The target is acylphosphatase, a small enzyme that hydrolyzes acyl phosphates. The site examined here centered on a β-strand and took in an adjoining loop and a nearby helix. The binder was a nanobody, numbered sequentially along its chain rather than by an antibody scheme. All structures and binding effects described here were predicted, not measured.

Target sequence: MDRAVRIIIHGRVQGVGFRYHARLKGRELKLRGYVRNLPDGSVEVVVRGPQIRIDAFLVFCRRGSPVARVERVEVRELRPGEADGLQGFEIRH

Starting nanobody: QVQLVESGGGLVQAGASLRLSCAASGSRDENGKRSRGWYRQAPGKQRELVAAIKSGGGPINYADSVKGRFTISRDRAKNMVYLQMNSLKPEDTAVYYCNFGRRLGGVFVLSWGQGTQVTVSS

This is the structural model for those sequences.
């Protein structure tokens, strides 16, 4: 059964290749979703897929890209309709 | 990863009581260094803290607007957190979220449920 979560990653996470690596990881795990920068300097990910694959993606989120410094991760369970219509795993602007 | 499910919301009249429940499932490596709490978000407003308690039984924090009316408690055996809400007012209308915070490898991870709606009519 698929789950969907919204993830907000805080720290030194913009301008450090985070979105590029998140896209690679999301596609590797065959998850649907997107990643984008937020105005406050954080990164948002919305992701849908099986729990085990979302868990693997969250491991990446805590580690970040090679030069990122992740300090805090927020994860919110999404309602079924909040993640509809996702195709692939893409960077959004 | 921790999954959180809130329940117990509903529509009530001003002055009534409700008890919210939060079930947490998933990881069991859980003693110490965790926090549980309730936040709420009314339409058009920012999410605000309602009540928080640390897993080690540390200080309980309440928002000023709910002190004396709301009580947070936990059942460690059932991995449950509760919010007893008495003397409800229309301004308490919001979606209530429970959370679960923990530190993993130097990173603070805060998880939230889907929320439960509380509506207080006058």

In the starting model, the binder's CDR3 and the framework after it ran alongside the target strand from Val70 to Glu77, with binder Phe108, Leu110 and Trp112 making backbone-to-backbone hydrogen bonds. Binder Arg47 formed a salt bridge with target Glu74. Each variant was built on the best design up to that point, called the parent sequence, and compared with it.

## Variant 1: F108P

Binder Phe108 packed on target Arg72 and made backbone hydrogen bonds with Glu71 and Val73. Against the target, the F108P form was predicted to perform far worse than the parent sequence, and it was dropped. No reliable pose emerged. Proline lacks a backbone NH and fits poorly in a paired strand, so it probably broke the pairing.

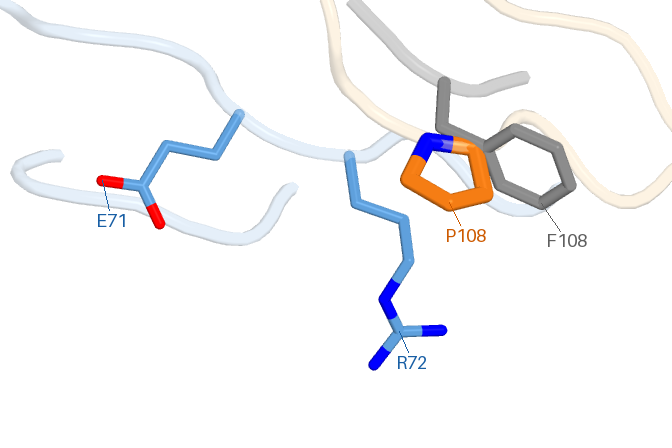
F108P overlaid on the parent pose, with the old side chain gray, the new one orange, and target Glu71 and Arg72 blue. In every panel, a dashed line is a polar contact in that particular model; only those that persist from model to model count as bonds in the text.

## Variant 2: L104H and F108K

Binder Leu104 rested on target Arg62 in the helix, and Phe108 on Arg72. Versus the parent sequence, the L104H/F108K variant was predicted to be much the weaker binder. It could not be placed with confidence. Both swaps put polar groups where hydrophobic side chains had met arginines, but their effects could not be separated.

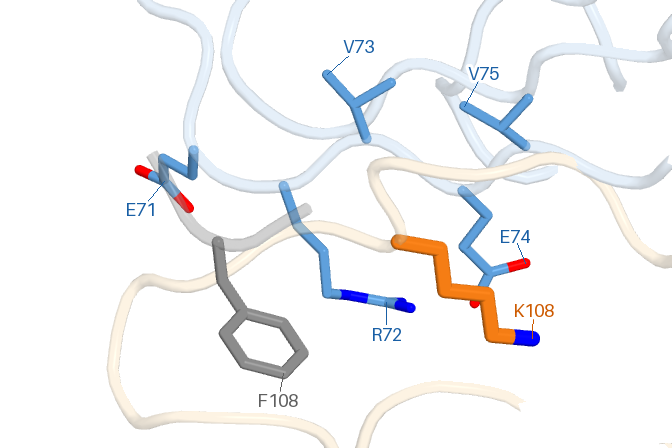
F108K overlaid on the parent pose, beside target Glu71 through Val75.

## Variant 3: V107E and V109Y

Binder Val107 packed against target Val70 and Arg72, and Val109 against Arg62. The short version for V107E with V109Y: far worse predicted binding. The complex had no dependable arrangement. Valine favors strands, and either a charge beside target Val70 or a bulky ring near Arg62 might have disturbed this one.

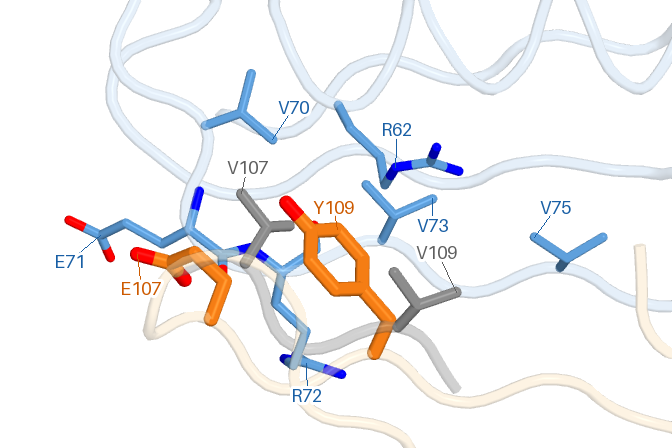
V107E and V109Y overlaid on the parent pose, near target Arg62, Val70 and Arg72.

## Variant 4: G106N

Binder Gly106, in CDR3, only grazed target Glu71. The G106N form performed far worse than the parent sequence in the prediction and found no convincing pose. So faint a contact did not explain the loss. Glycine may have allowed a tight turn that positioned the following strand.

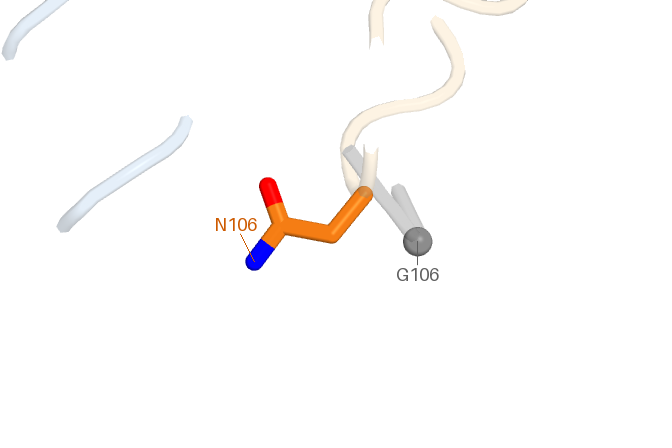
G106N overlaid on the parent pose, with no target residue close enough to be drawn.

## Variant 5: L104R

This swap replaced binder Leu104, which lay against target Arg62. Versus the parent sequence, the L104R variant was expected to be a far weaker binder. Its position on the target was unresolved. Leucine can cover the hydrocarbon stem of an arginine, whereas a second arginine probably brought charge repulsion.

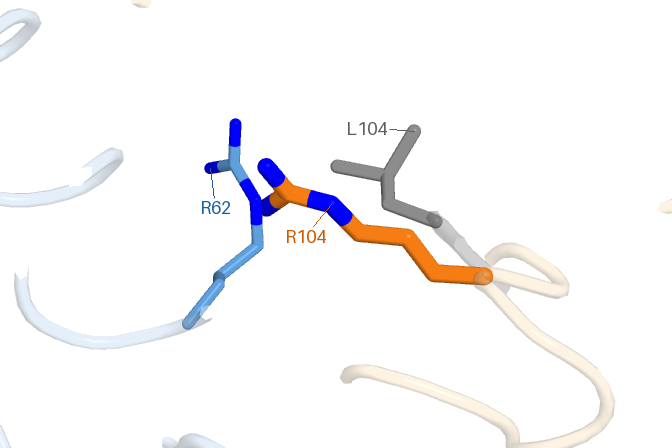
L104R overlaid on the parent pose, next to target Arg62.

## Variant 6: S111R

Binder Ser111 made only marginal contact with target Val75. The short version for S111R: much poorer predicted binding. No trustworthy pose was obtained. A long, charged side chain was plausibly a poor partner for the nonpolar valine, especially with target Arg3 in the vicinity.

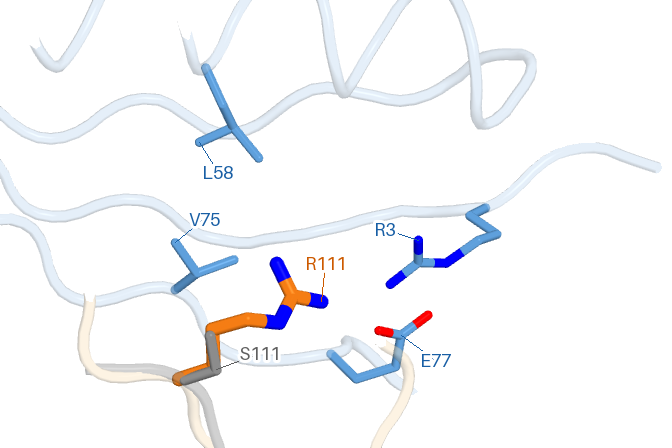
S111R overlaid on the parent pose, among target Arg3, Leu58, Val75 and Glu77.

## Variant 7: G106A

This swap added just a methyl group to binder Gly106, at the fringe of target Glu71. The G106A form was computed to perform far worse than the parent sequence, which remained the starting design. Again no pose was credible. That even alanine failed suggested the loop needed a backbone conformation most accessible to glycine.

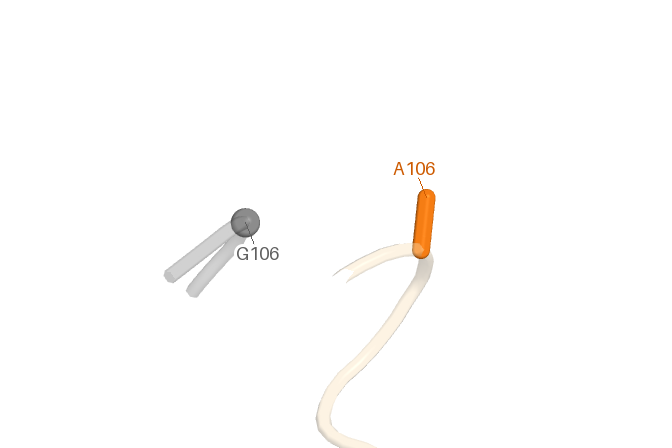
G106A overlaid on the parent pose, with no target residue within drawing range.

## Variant 8: F108K and S111Y

Binder Phe108 lay on target Arg72, while Ser111 scarcely reached Val75. Versus the parent sequence, the F108K/S111Y variant was predicted to be the stronger binder, and both swaps were carried forward.

Lys108 kept the packing on Arg72 and the backbone bonds with Glu71 and Val73, so the pairing did not require an aromatic ring there. Tyr111 now packed on Val75. That added nonpolar contact was a plausible source of the gain, though neither swap was tested alone.

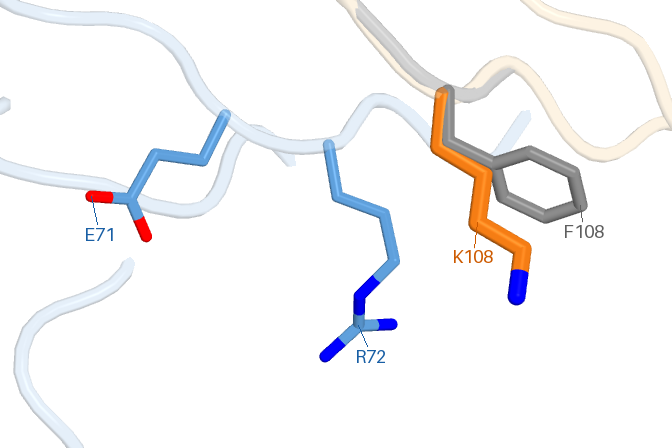
F108K beside target Glu71 and Arg72.

## Variant 9: L110F

Binder Leu110 packed on target Glu74 and hydrogen-bonded through its backbone with Val73 and Val75. The short version for L110F: likely no change in predicted binding, so leucine stayed. Phe110 preserved those contacts and also reached Arg72. Extra nonpolar surface apparently offered little between two charged side chains.

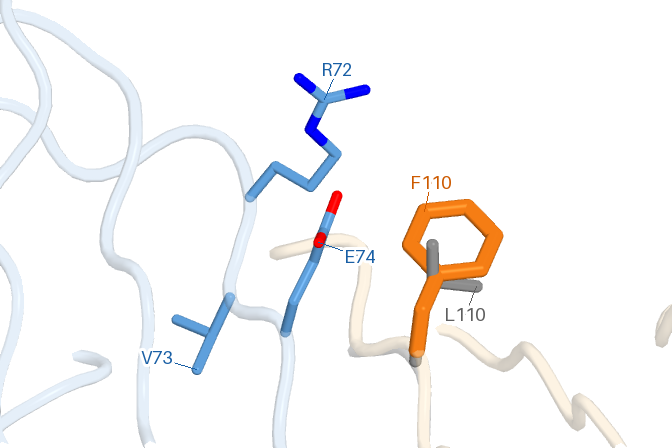
L110F facing target Arg72, Val73 and Glu74.

## Variant 10: V107A and Y111S

Binder Val107 touched target Val70 and Arg72, and Tyr111 covered Val75. The V107A/Y111S form was predicted to perform far worse than the parent sequence. It settled into no clear pose. Both swaps trimmed side chains that met target valines, so lost packing was a reasonable explanation, with the share of each unknown.

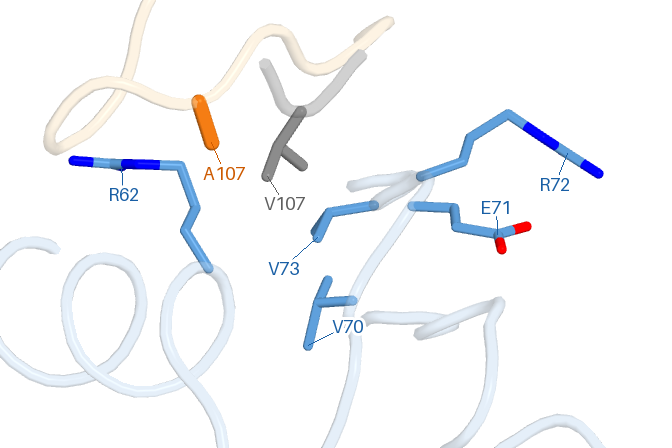
V107A overlaid on the parent pose, near target Arg62, Val70 and Arg72.

## Variant 11: V109S and L110F

Binder Val109 leaned on target Arg62, and Leu110 on Glu74. Versus the parent sequence, the V109S/L110F variant was modelled as much the weaker binder. Its placement was unreliable. Because L110F alone had been neutral, suspicion fell on V109S, which probably gave up both packing and valine's preference for a strand.

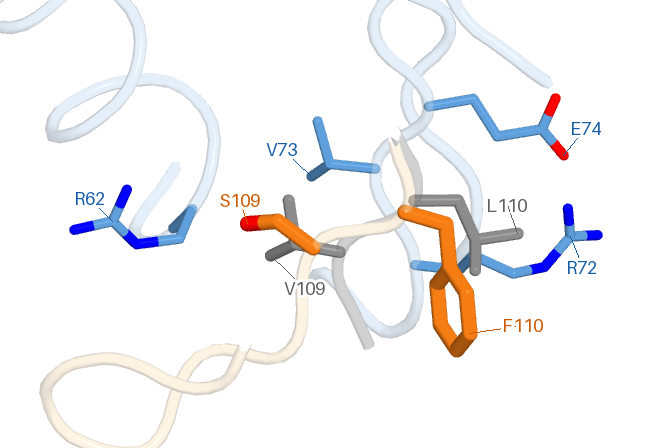
V109S and L110F overlaid on the parent pose, near target Arg62, Arg72 and Glu74.

## Variant 12: K108I and L110I

Binder Lys108 and Leu110 paired with the target backbone and packed on Arg72 and Glu74, respectively. The short version for K108I with L110I: about the same predicted binding, and neither swap was kept.

Both isoleucines retained their predecessors' contacts, and Ile110 added packing on Arg72. Binder Trp112 gained a hydrogen bond to target Glu74, while binder Gln3 lost contact with target Glu77. Both positions seemed tolerant of side chains that preserved the pairing.

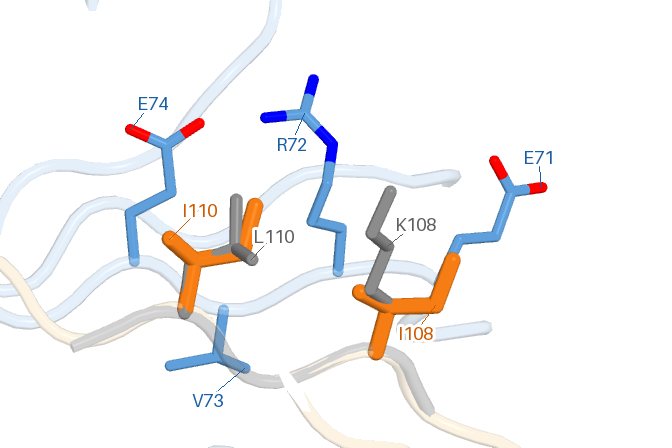
K108I and L110I alongside target Glu71 through Glu74.

## Variant 13: L104P

Here proline replaced binder Leu104, the neighbor of target Arg62. The L104P form was computed to perform worse than the parent sequence and was set aside. Pro104 still touched Arg62, but binder Val107 lost its packing on Val70 and Arg72, and Lys108 lost its backbone bond with Glu71. The rigid ring probably reshaped the loop and frayed that end of the strand.

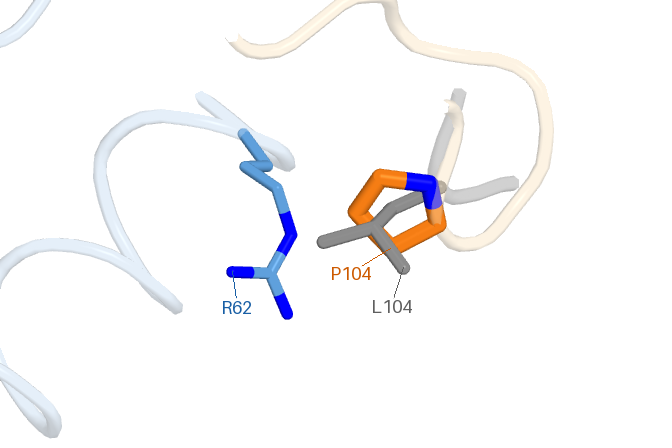
L104P next to target Arg62.

## Variant 14: L110Y

Binder Leu110 sat against target Glu74, with its backbone paired to Val73 and Val75. Versus the parent sequence, the L110Y variant was predicted to be about as good a binder, and leucine was retained. Like phenylalanine, Tyr110 kept the pairing and packed on both Arg72 and Glu74. Its hydroxyl brought no evident benefit.

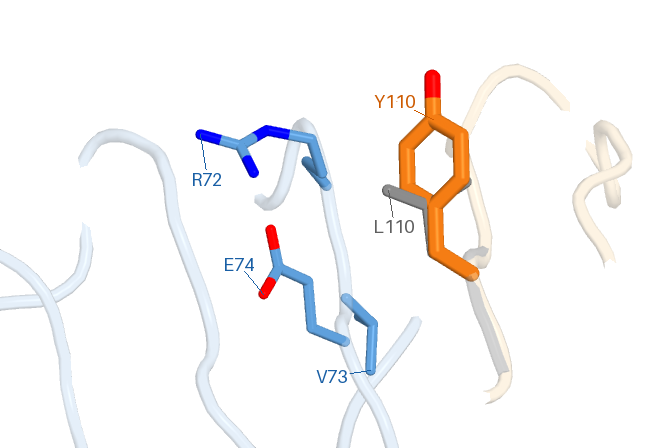
L110Y facing target Arg72, Val73 and Glu74.

## Variant 15: L110D

This swap put an acid in place of binder Leu110, which packed on target Glu74. The short version for L110D: likely better binding, by prediction, and the variant became the parent sequence.

Asp110 gave up that packing, kept the backbone bonds and formed a salt bridge with target Arg72. Binder Trp112 gained a hydrogen bond to Glu74, although binder Lys108 now lay close to the like-charged Arg72. The salt bridge was the likeliest benefit, since the Trp112 bond had also appeared in variant 12 without a net gain.

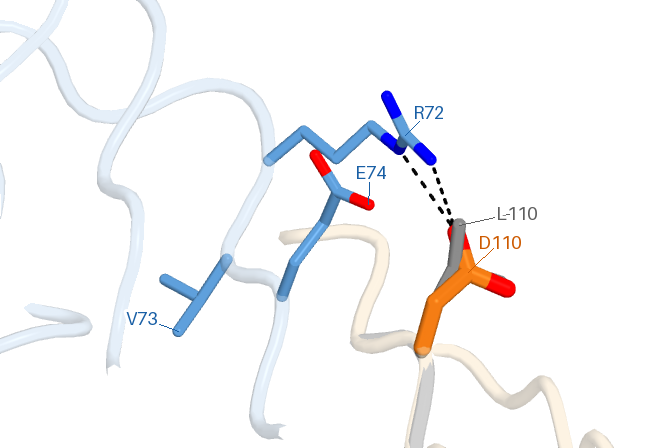
L110D facing target Arg72, Val73 and Glu74.

## Variant 16: Y111R

Binder Tyr111 packed on target Val75. The Y111R form was predicted to perform far worse than the parent sequence. No well-defined complex resulted. Arginine had now failed here in two backgrounds, supporting the inference that this partly nonpolar patch near target Arg3 disfavored a positive charge.

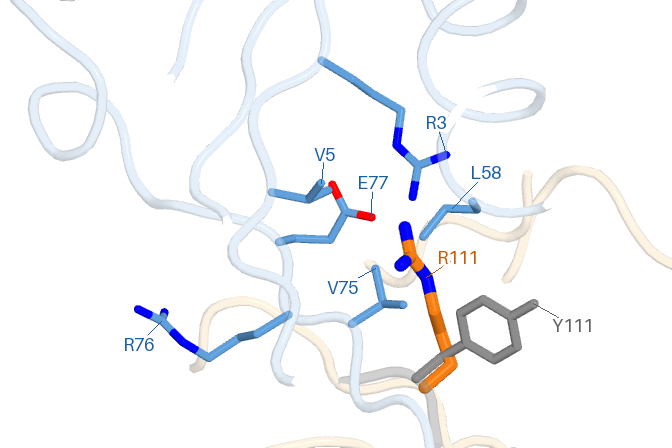
Y111R overlaid on the parent pose, among target Arg3, Val5, Leu58 and Val75.

## Variant 17: Y111H

This swap changed the ring that binder Tyr111 laid on target Val75. Versus the parent sequence, the Y111H variant was expected to be the weaker binder, so tyrosine stayed. His111 still packed on Val75, but the salt bridge between binder Arg47 and target Glu74 disappeared. The smaller, more polar ring may have covered the patch less well and let the binder shift.

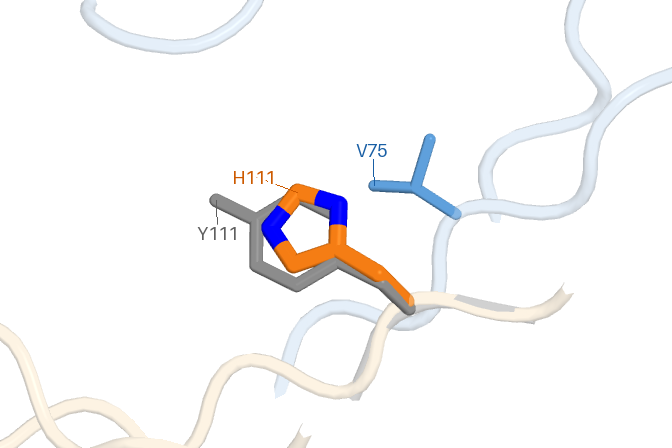
Y111H next to target Val75.

## Variant 18: V107I

Binder Val107 packed on target Val70 and Arg72. The short version for V107I: no real change in predicted binding, and it was not adopted. Ile107 kept both contacts and reached target Arg62, but binder Val109 lost its own contact there, and binder Arg47 came close to the like-charged Arg72. The gains and losses may have cancelled.

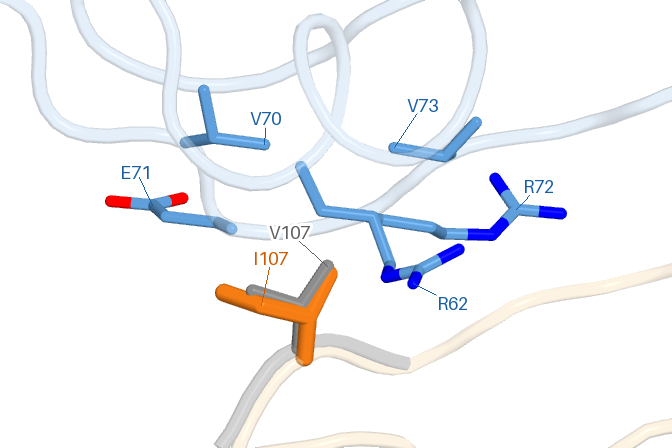
V107I among target Arg62, Val70 and Arg72.

## Variant 19: L104F

This swap enlarged binder Leu104, which rested on target Arg62. In the prediction, the L104F form performed on a par with the parent sequence, which was retained. Phe104 packed on Arg62, while binder Val107 lost contact with Arg72. A larger hydrophobic side chain apparently did leucine's job without improving on it.

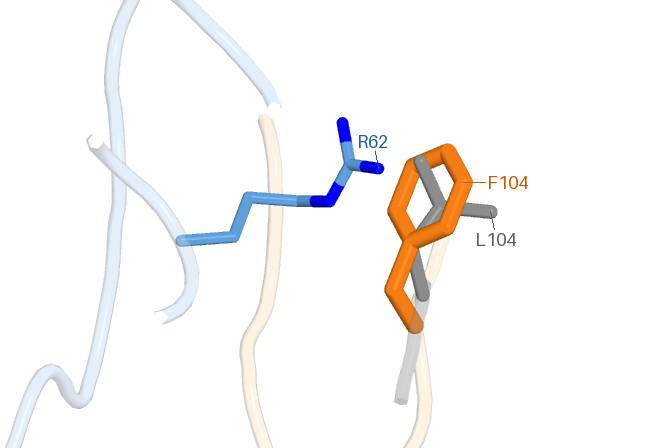
L104F next to target Arg62.

## The resulting design

The best design was variant 15, carrying F108K, L110D and S111Y. It was predicted to bind far better than the starting nanobody, though its modelled interface was only moderately confident.

Final nanobody: QVQLVESGGGLVQAGASLRLSCAASGSRDENGKRSRGWYRQAPGKQRELVAAIKSGGGPINYADSVKGRFTISRDRAKNMVYLQMNSLKPEDTAVYYCNFGRRLGGVKVDYWGQGTQVTVSS

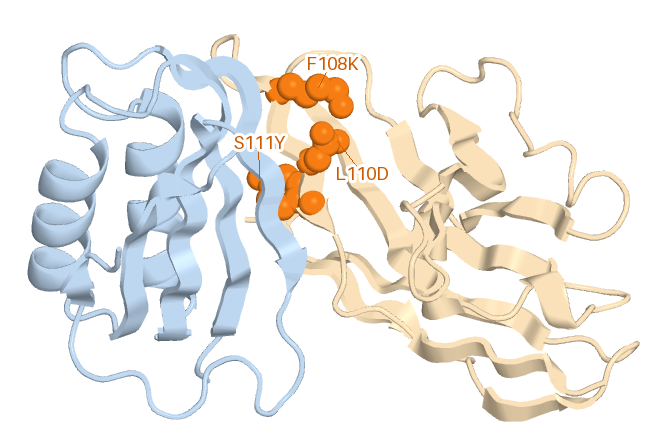
The whole final complex, with the target pale blue, the binder pale orange and side chains that differ from the start as orange spheres.

## What the target wants

The predictions favored a binder strand paired through positions 108, 110 and 112 with the backbone of target Glu71, Val73, Val75 and Glu77. Position 108 accepted phenylalanine, lysine or isoleucine in suitable backgrounds. At 110, aspartate facing target Arg72 was preferred to leucine, while other hydrophobic or aromatic side chains added nothing. The framework supported this arrangement, with binder Arg47 and Trp112 both engaging target Glu74.

Around that strand, the predictions favored nonpolar packing: tyrosine at 111 against target Val75, valine or isoleucine at 107 against Val70, and leucine or phenylalanine at 104 against Arg62. Valine at 109 also looked worth keeping, although it was changed only in double swaps.

They argued against proline at 104 or 108, arginine at 104 or 111, histidine at 111, and replacing Gly106 despite its minimal contact. More tentatively, they also disfavored shrinking the side chains at 107 and 109 or making them polar.